Mutating a nanobody against the phosphocarrier protein HPr

A glutamate on a strand of HPr, a phosphocarrier protein from Ktedonobacteria, offers its negative charge to two loops of the nanobody followed here. Nothing was measured experimentally: all structures and binding effects are computational predictions.

Target sequence: MATSQEVIIQHEVGLHARPAALFAKRAAQYASAISIENMTKGSQPVNAKSMLRLLSASIQMNDQLRITAEGDDEQAAVKALCELIKQNFQETE

Starting nanobody: QGQLVESGGGLVQPGGSLRLSCADAGSISSAYLSGWYRQAPGKERELVARITSDGSTYYADFVKGRFTISRDNAKSTLYLQMNSLKPEDTAMYYCAKRVMVSIFDGEDYWGQGTRVTVSA

Computed backbone of the complex, before any changes:
Amino acid sequence: MATSQEVIIQHEVGLHARPAALFAKRAAQYASAISIENMTKGSQPVNAKSMLRLLSASIQMNDQLRITAEGDDEQAAVKALCELIKQNFQETE
Amino acid sequence: QGQLVESGGGLVQPGGSLRLSCADAGSISSAYLSGWYRQAPGKERELVARITSDGSTYYADFVKGRFTISRDNAKSTLYLQMNSLKPEDTAMYYCAKRVMVSIFDGEDYWGQGTRVTVSA
């Protein structure tokens, strides 16, 4: 059994190297297995904990994404990752 | 395992309408992503329309406003209503679906296609 949520990324630069690394790091904080699928592009879901796999999904502004998690903390993982996307990856560190 | 069967193609005059159907015979549809693609002679296959499990739709720029994608989950059928057809719409039309095998693996199923010809 798994939890999924769809979200539209509205950040102008999409999910590129720095935002992708942040997304993967956040995903790794959860015990659940986590995938992200670029529904707009139709590519296969990829492991959200892998920066290289995230980059391969070619996620751009306005793409519709499906985030799926499976594990004891699956609902918290999906909620946190969708919120990170809605916050537009504005961190500079 | 699913088998997709398209129907509704044919010869139509410019300005006409066709409704394509895609039945998922012999299996329960659990697709979270379904769509229509087309391929004209000498061109690459291109997306026409896509619909997600929550009902969100996407249309390629060339077809927006003329075509409508929909899905009847009770009948396991995907539709493409095509209005105001133009000669440029002449192509083989394919339906496709993606079913979740695992959270990391979506399995794609394709139909064999239905031919649409728009000419006077």
């Amino acid at each position: 059994m798994a939890t999924s949520q769809e979200v539209i990324i509205q950040h102008e630069v999409g999910l590129h190297a720095r935002p992708a690394a942040l997304f993967a790091k956040r995903a790794a904080q959860y015990a659940s297995a986590i995938s992200i699928e670029n529904m707009t592009k139709g590519s296969q879901p990829v492991n959200a904990k892998s920066m290289l796999r995230l980059l391969s999904a070619s996620i751009q502004m306005n793409d519709q994404l499906r985030i799926t998690a499976e594990g004891d903390d699956e609902q918290a993982a999906v909620k946190a990752l969708c919120e990170l996307i809605k916050q537009n990856f504005q961190e500079t560190e | 395992q699913g088998q997709l069967v398209e129907s509704g193609g044919g010869l139509v005059q410019p300005g006409g309408s066709l409704r394509l159907s895609c039945a998922d015979a012999g299996s329960i549809s659990s697709a979270y992503l379904s769509g229509w693609y087309r391929q004209a002679p000498g061109k690459e296959r291109e997306l026409v329309a896509r619909i997600t499990s929550d009902g969100s739709t996407y249309y390629a720029d060339f077809v927006k406003g003329r075509f409508t994608i929909s899905r009847d989950n009770a009948k396991s059928t995907l539709y493409l209503q095509m209005n105001s057809l133009k000669p440029e719409d002449t192509a083989m039309y394919y339906c496709a679906k993606r079913v979740m095998v695992s959270i990391f693996d979506g399995e794609d199923y394709w139909g064999q296609g239905t031919r649409v010809t728009v000419s006077a």

Numbering runs sequentially along each chain, without an antibody scheme. The glutamate, target E37, takes a hydrogen bond from binder Y32 in CDR1 and forms a salt bridge with binder R98 in CDR3. Further along CDR3, I103 and F104 cover target strand residues A33, I34 and S35. Each variant is built on the current lead, initially this design, and compared with it. Mutations always refer to the binder.

The predicted grip of the Y58N variant on the target loosens. In CDR2, the tyrosine only grazes target T40. The asparagine variant cannot be placed reliably, and that faint original contact does little to explain the loss.

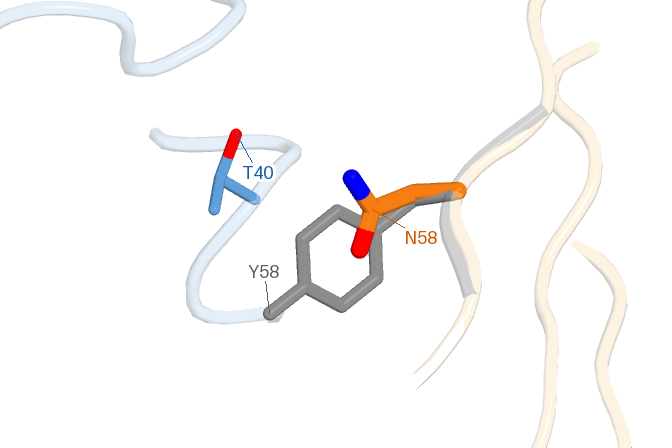
Y58N overlaid on the earlier pose near target T40, with the old side chain gray, the new one orange and target residues blue. These views use one predicted model apiece and draw its polar contacts as dashes; only those that persist from model to model count as bonds in the text.

Modeled next, T52S appears to enhance binding. This CDR2 threonine only brushes target E6 and M39, whereas serine hydrogen-bonds to E6. Removing the methyl group may free the hydroxyl to face the carboxylate. This variant becomes the current lead.

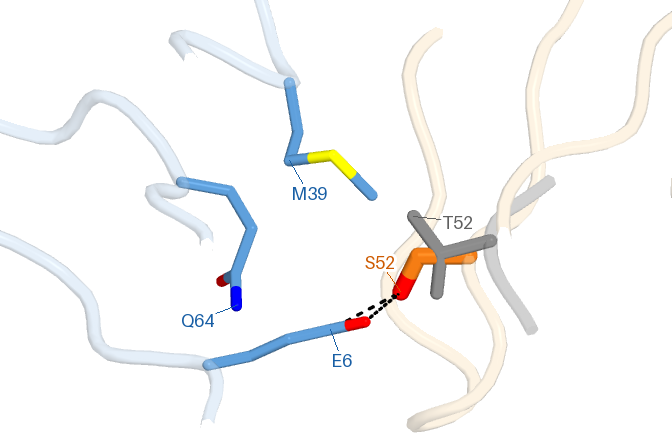
T52S with target E6, M39 and Q64.

The pair Y32L/R98Q is predicted to underperform the current lead by a wide margin. Leucine lacks the hydroxyl that bonds to target E37, and glutamine lacks the charge for the salt bridge. No dependable binding arrangement emerges, plausibly because both links are removed, though their separate costs are unknown.

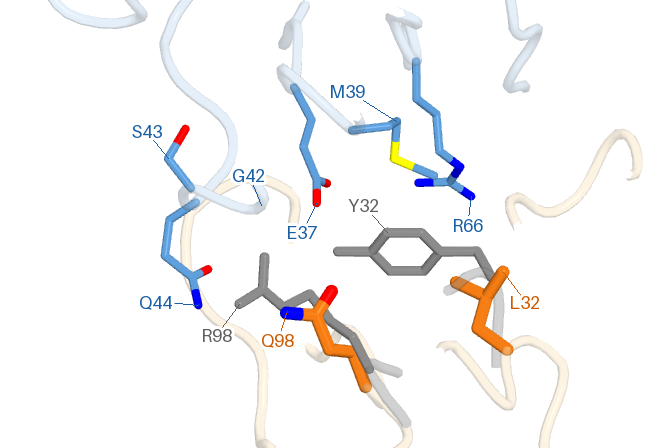
Y32L/R98Q overlaid on the earlier pose near target E37, G42, S43 and R66.

With Y32M/S52K/D54Y, the computed grip loosens greatly. The mutations remove a negative charge near target E6, but also the hydroxyls that bond to target E37 and E6. Larger side chains may crowd CDR2 as well, although the new pose is too uncertain to tell.

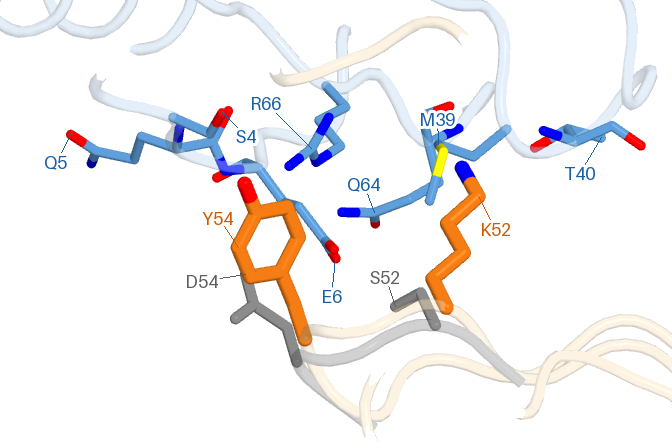
S52K and D54Y overlaid on the earlier pose near target E6, M39 and Q64.

When S56M is modeled, binding appears essentially unaffected. This CDR2 position trades a hydrogen bond to target Q64 for packing against target E6, I8 and Q64. The backbone of binder T57 picks up a bond to Q64, while binder Y32 loses touch with target M39. Gains and losses seem to cancel, and the current lead stays.

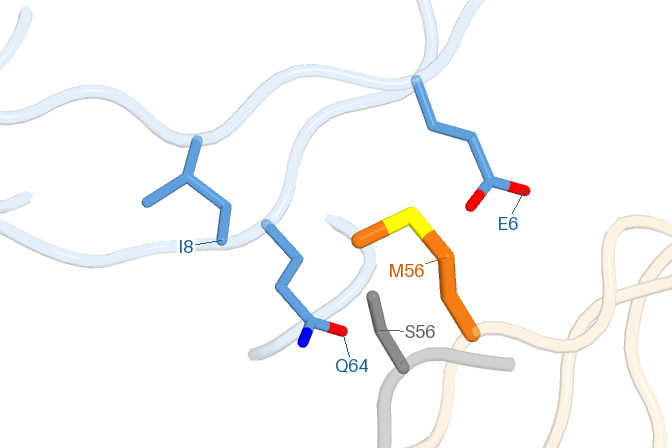
S56M with target E6, I8 and Q64.

The pair D54G/M100P falls far behind the current lead in predicted binding. Aspartate presses against target E6 despite their like charges, while glycine hardly reaches it. In CDR3, proline gives up methionine's faint contacts with target R66 and T68. Its rigid backbone may distort that loop, but neither mutation is isolated here.

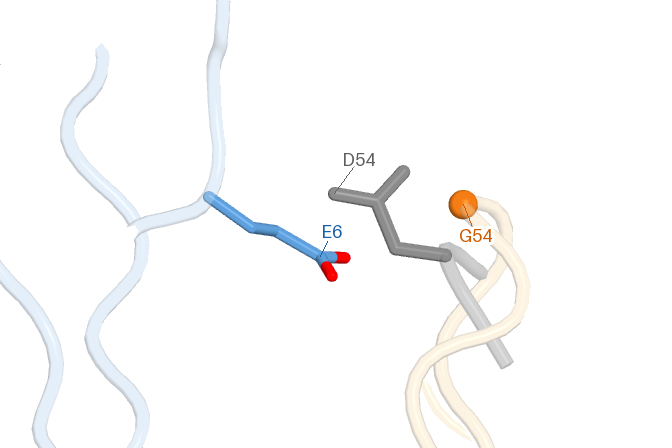
D54G with target E6.

The predicted grip of R50Y/S52H is much looser. In the current lead, binder R50 bonds to the backbone of target T40, and binder S52 to target E6. Two rings may fit poorly in place of these CDR2 hydrogen-bond donors, but there is no trustworthy pose to confirm it.

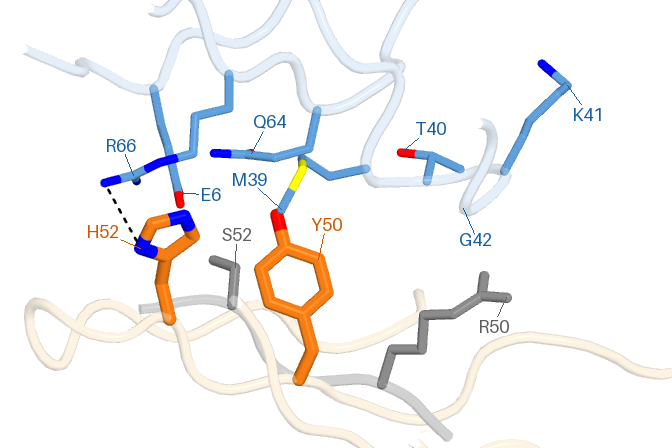
R50Y/S52H with target E6, M39 and T40.

In the model, L33S appears to impair binding. The CDR1 leucine rests against target M39, whereas serine makes no lasting contact. Binder Y32 also loses M39, and binder R50 leaves the backbone of target T40 for a salt bridge with target E37. Even with new contacts from binder L47 and S52, this apparently fails to repay the lost hydrophobic packing.

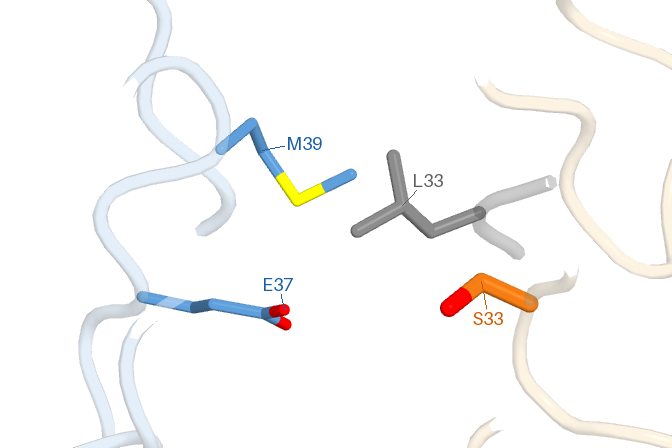
L33S with target E37 and M39.

The set S56M/I103V/G106A is predicted to outperform the current lead. Methionine again lies against target E6, I8 and Q64, and binder T57 again bonds to Q64. In CDR3, valine and alanine preserve the backbone hydrogen bonds to target S35 and Q44, although some packing with target T68, V46 and M39 is lost. Since S56M alone is neutral, the gain seems to need at least one CDR3 mutation. The contacts do not show why, though alanine might stiffen the loop. All three are carried forward.

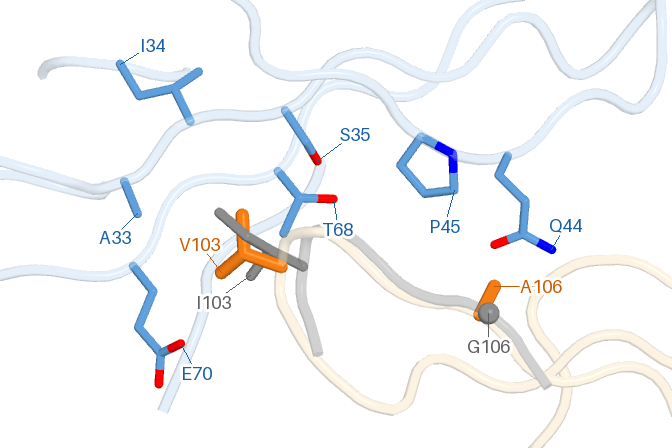
I103V and G106A with target A33, I34, S35, Q44 and T68.

With Y58V/R98Y/D105G, the expected grip loosens sharply. Binder Y58 had leaned on target T40, and binder D105 had skimmed target Q44 and P45. Binder R98 had supplied the E37 salt bridge and bonds to the backbone of target G42 and S43. Losing arginine is thus a plausible cause, but three mutations and an unresolved pose leave the question open.

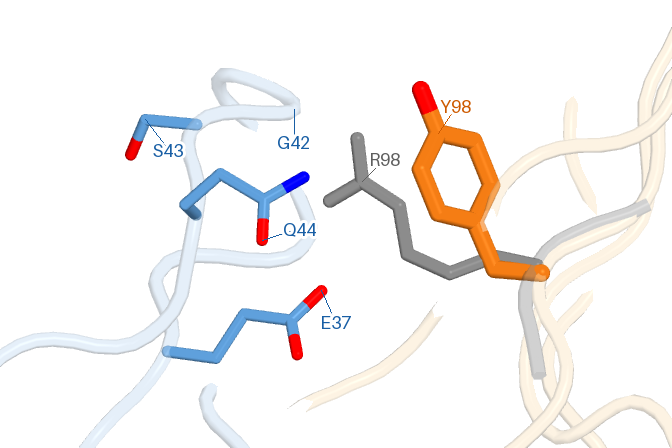
R98Y overlaid on the earlier pose near target E37, G42, S43 and Q44.

Modeling M56F suggests that it impairs binding. Both side chains touch target E6, I8 and Q64, so the contacts offer no explanation. Flexible methionine may follow this strand surface better than a rigid ring.

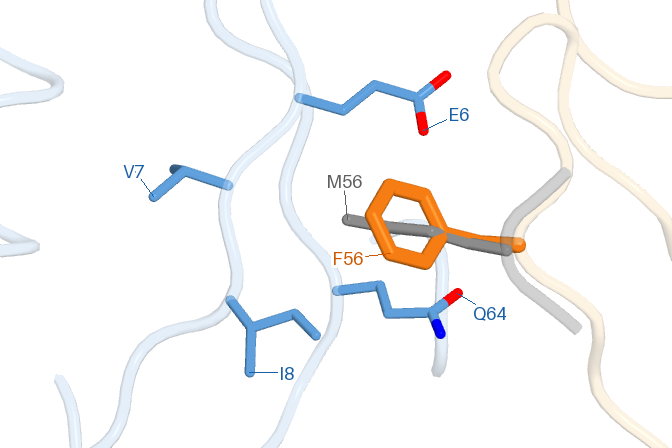
M56F with target E6, V7, I8 and Q64.

The mutation L33I trails the current lead in predicted binding. Isoleucine still meets target M39, but binder T57 loses its backbone bond to target Q64. Branching nearer the backbone may shift how the loops settle, even with hydrophobicity preserved.

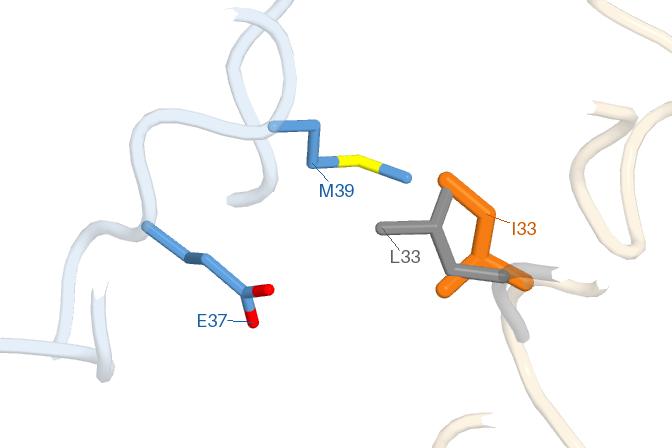
L33I with target E37 and M39.

The computed grip of M100T/V103S is far weaker. Binder M100 is only at the fringe of the interface, while V103 sits against target A33, I34, S35 and E70. A small polar serine probably covers that patch poorly, but the variant has no reliable placement and threonine may contribute.

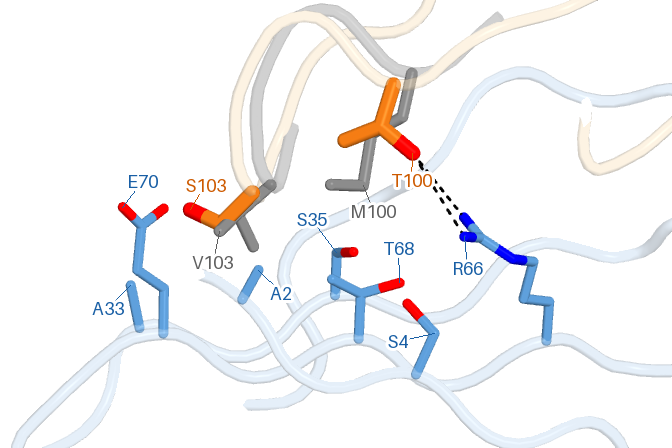
M100T/V103S with target A33, S35, R66, T68 and E70.

As modeled, S53N/V103Y appears to impair binding severely. Binder S53 in CDR2 makes only glancing contact with target E6, whereas V103 lies close enough to bond through its backbone to target S35. Tyrosine may be too bulky there, though the uncertain pose and the second mutation make this tentative.

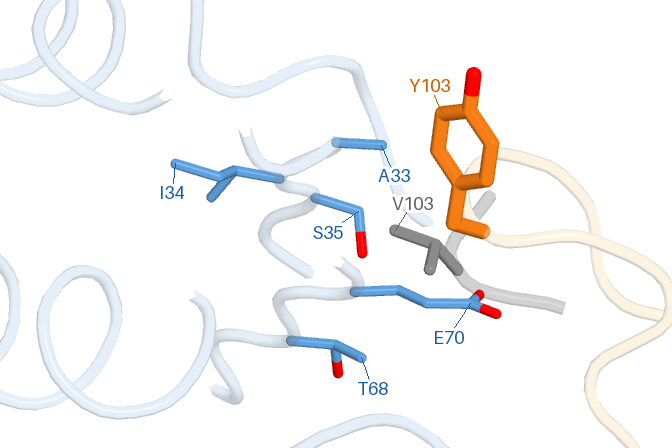
V103Y with target A33, I34, S35, T68 and E70.

The pair L33Y/R50N is predicted to fall far short of the current lead. Both original residues engage target M39, leucine by packing and arginine by a hydrogen bond to its backbone. No convincing complex results, perhaps because tyrosine is too large, asparagine too short, or both.

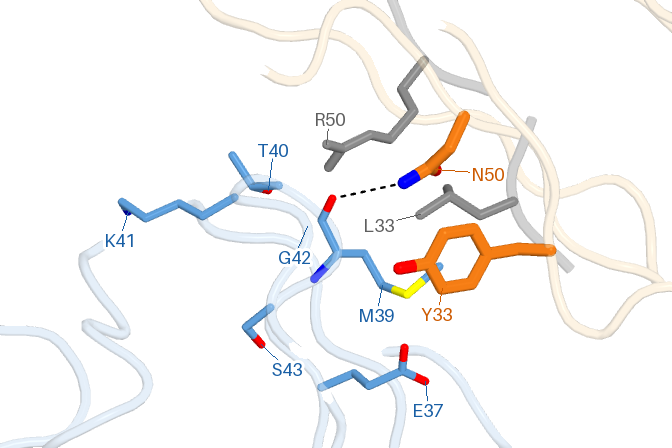
L33Y/R50N with target E37, M39 and T40.

The predicted grip of M100R neither tightens nor loosens appreciably. Arginine replaces marginal contacts with a salt bridge to target E37 and a hydrogen bond to target T68, but it also approaches positively charged target R66. Repulsion may offset the new bonds, and the current lead keeps methionine.

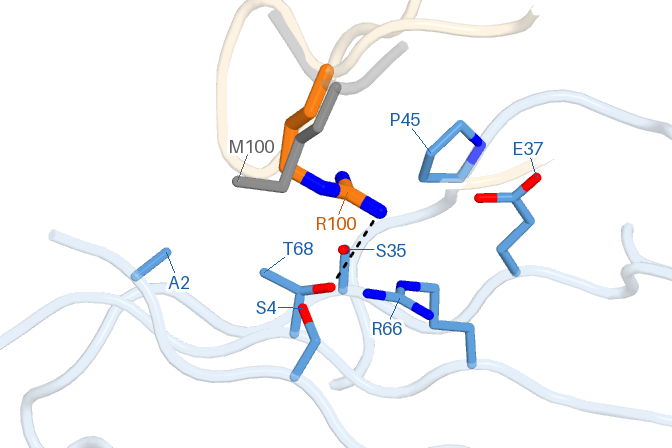
M100R with target E37, R66 and T68.

Modeled together, D54G/Y58N appears to enhance binding. Glycine removes the like charge beside target E6 and bonds to it through the backbone. Asparagine swaps packing against target T40 for a hydrogen bond to its backbone, and binder M56 now also reaches target V7. Each mutation appeared earlier in a poorer variant, which suggests that their value depends on the surrounding sequence. Both are kept.

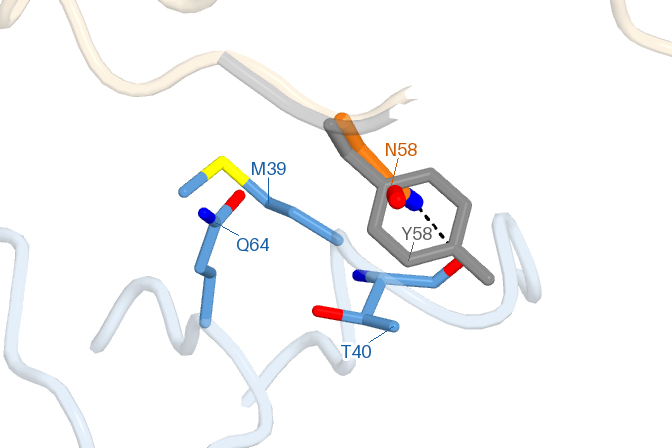
Y58N with target M39, T40 and Q64.

The best design overall therefore carries T52S/D54G/S56M/Y58N/I103V/G106A. It is predicted to bind far better than the start, with a confidently modeled interface.

Final sequence: QGQLVESGGGLVQPGGSLRLSCADAGSISSAYLSGWYRQAPGKERELVARISSGGMTNYADFVKGRFTISRDNAKSTLYLQMNSLKPEDTAMYYCAKRVMVSVFDAEDYWGQGTRVTVSA

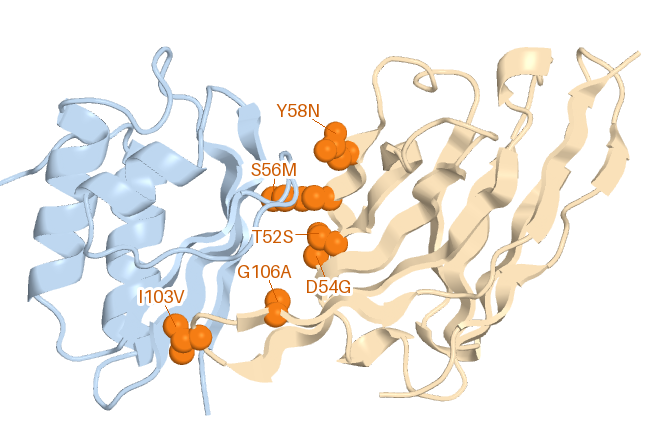
The final complex, with the target pale blue, the binder pale orange and side chains that differ from the start as orange spheres.

The predictions favor a binder that meets target E37 with a hydroxyl and a positive charge, supplied by binder Y32 and R98. Target M39 is best served by leucine at binder position 33, with binder R50 reaching its backbone. Over target A33 to S35, the favored cover is hydrophobic binder V103 and F104, held by backbone bonds from V103 and A106. Near target E6, the predictions favor small, uncharged hydrogen-bond donors, here binder S52, S53 and the backbone of G54. Beside them, flexible binder M56 spans target E6 to I8, and binder N58 bonds to target T40.

The predictions disfavor serine or isoleucine at binder position 33 and phenylalanine at 56. Less certainly, because the mutations come in groups, they warn against removing the partners of target E37, putting bulk at binder position 52, placing proline at 100, or making 103 polar or aromatic. Extra contacts alone do not ensure better predicted binding, particularly when a new charge lands beside a like one.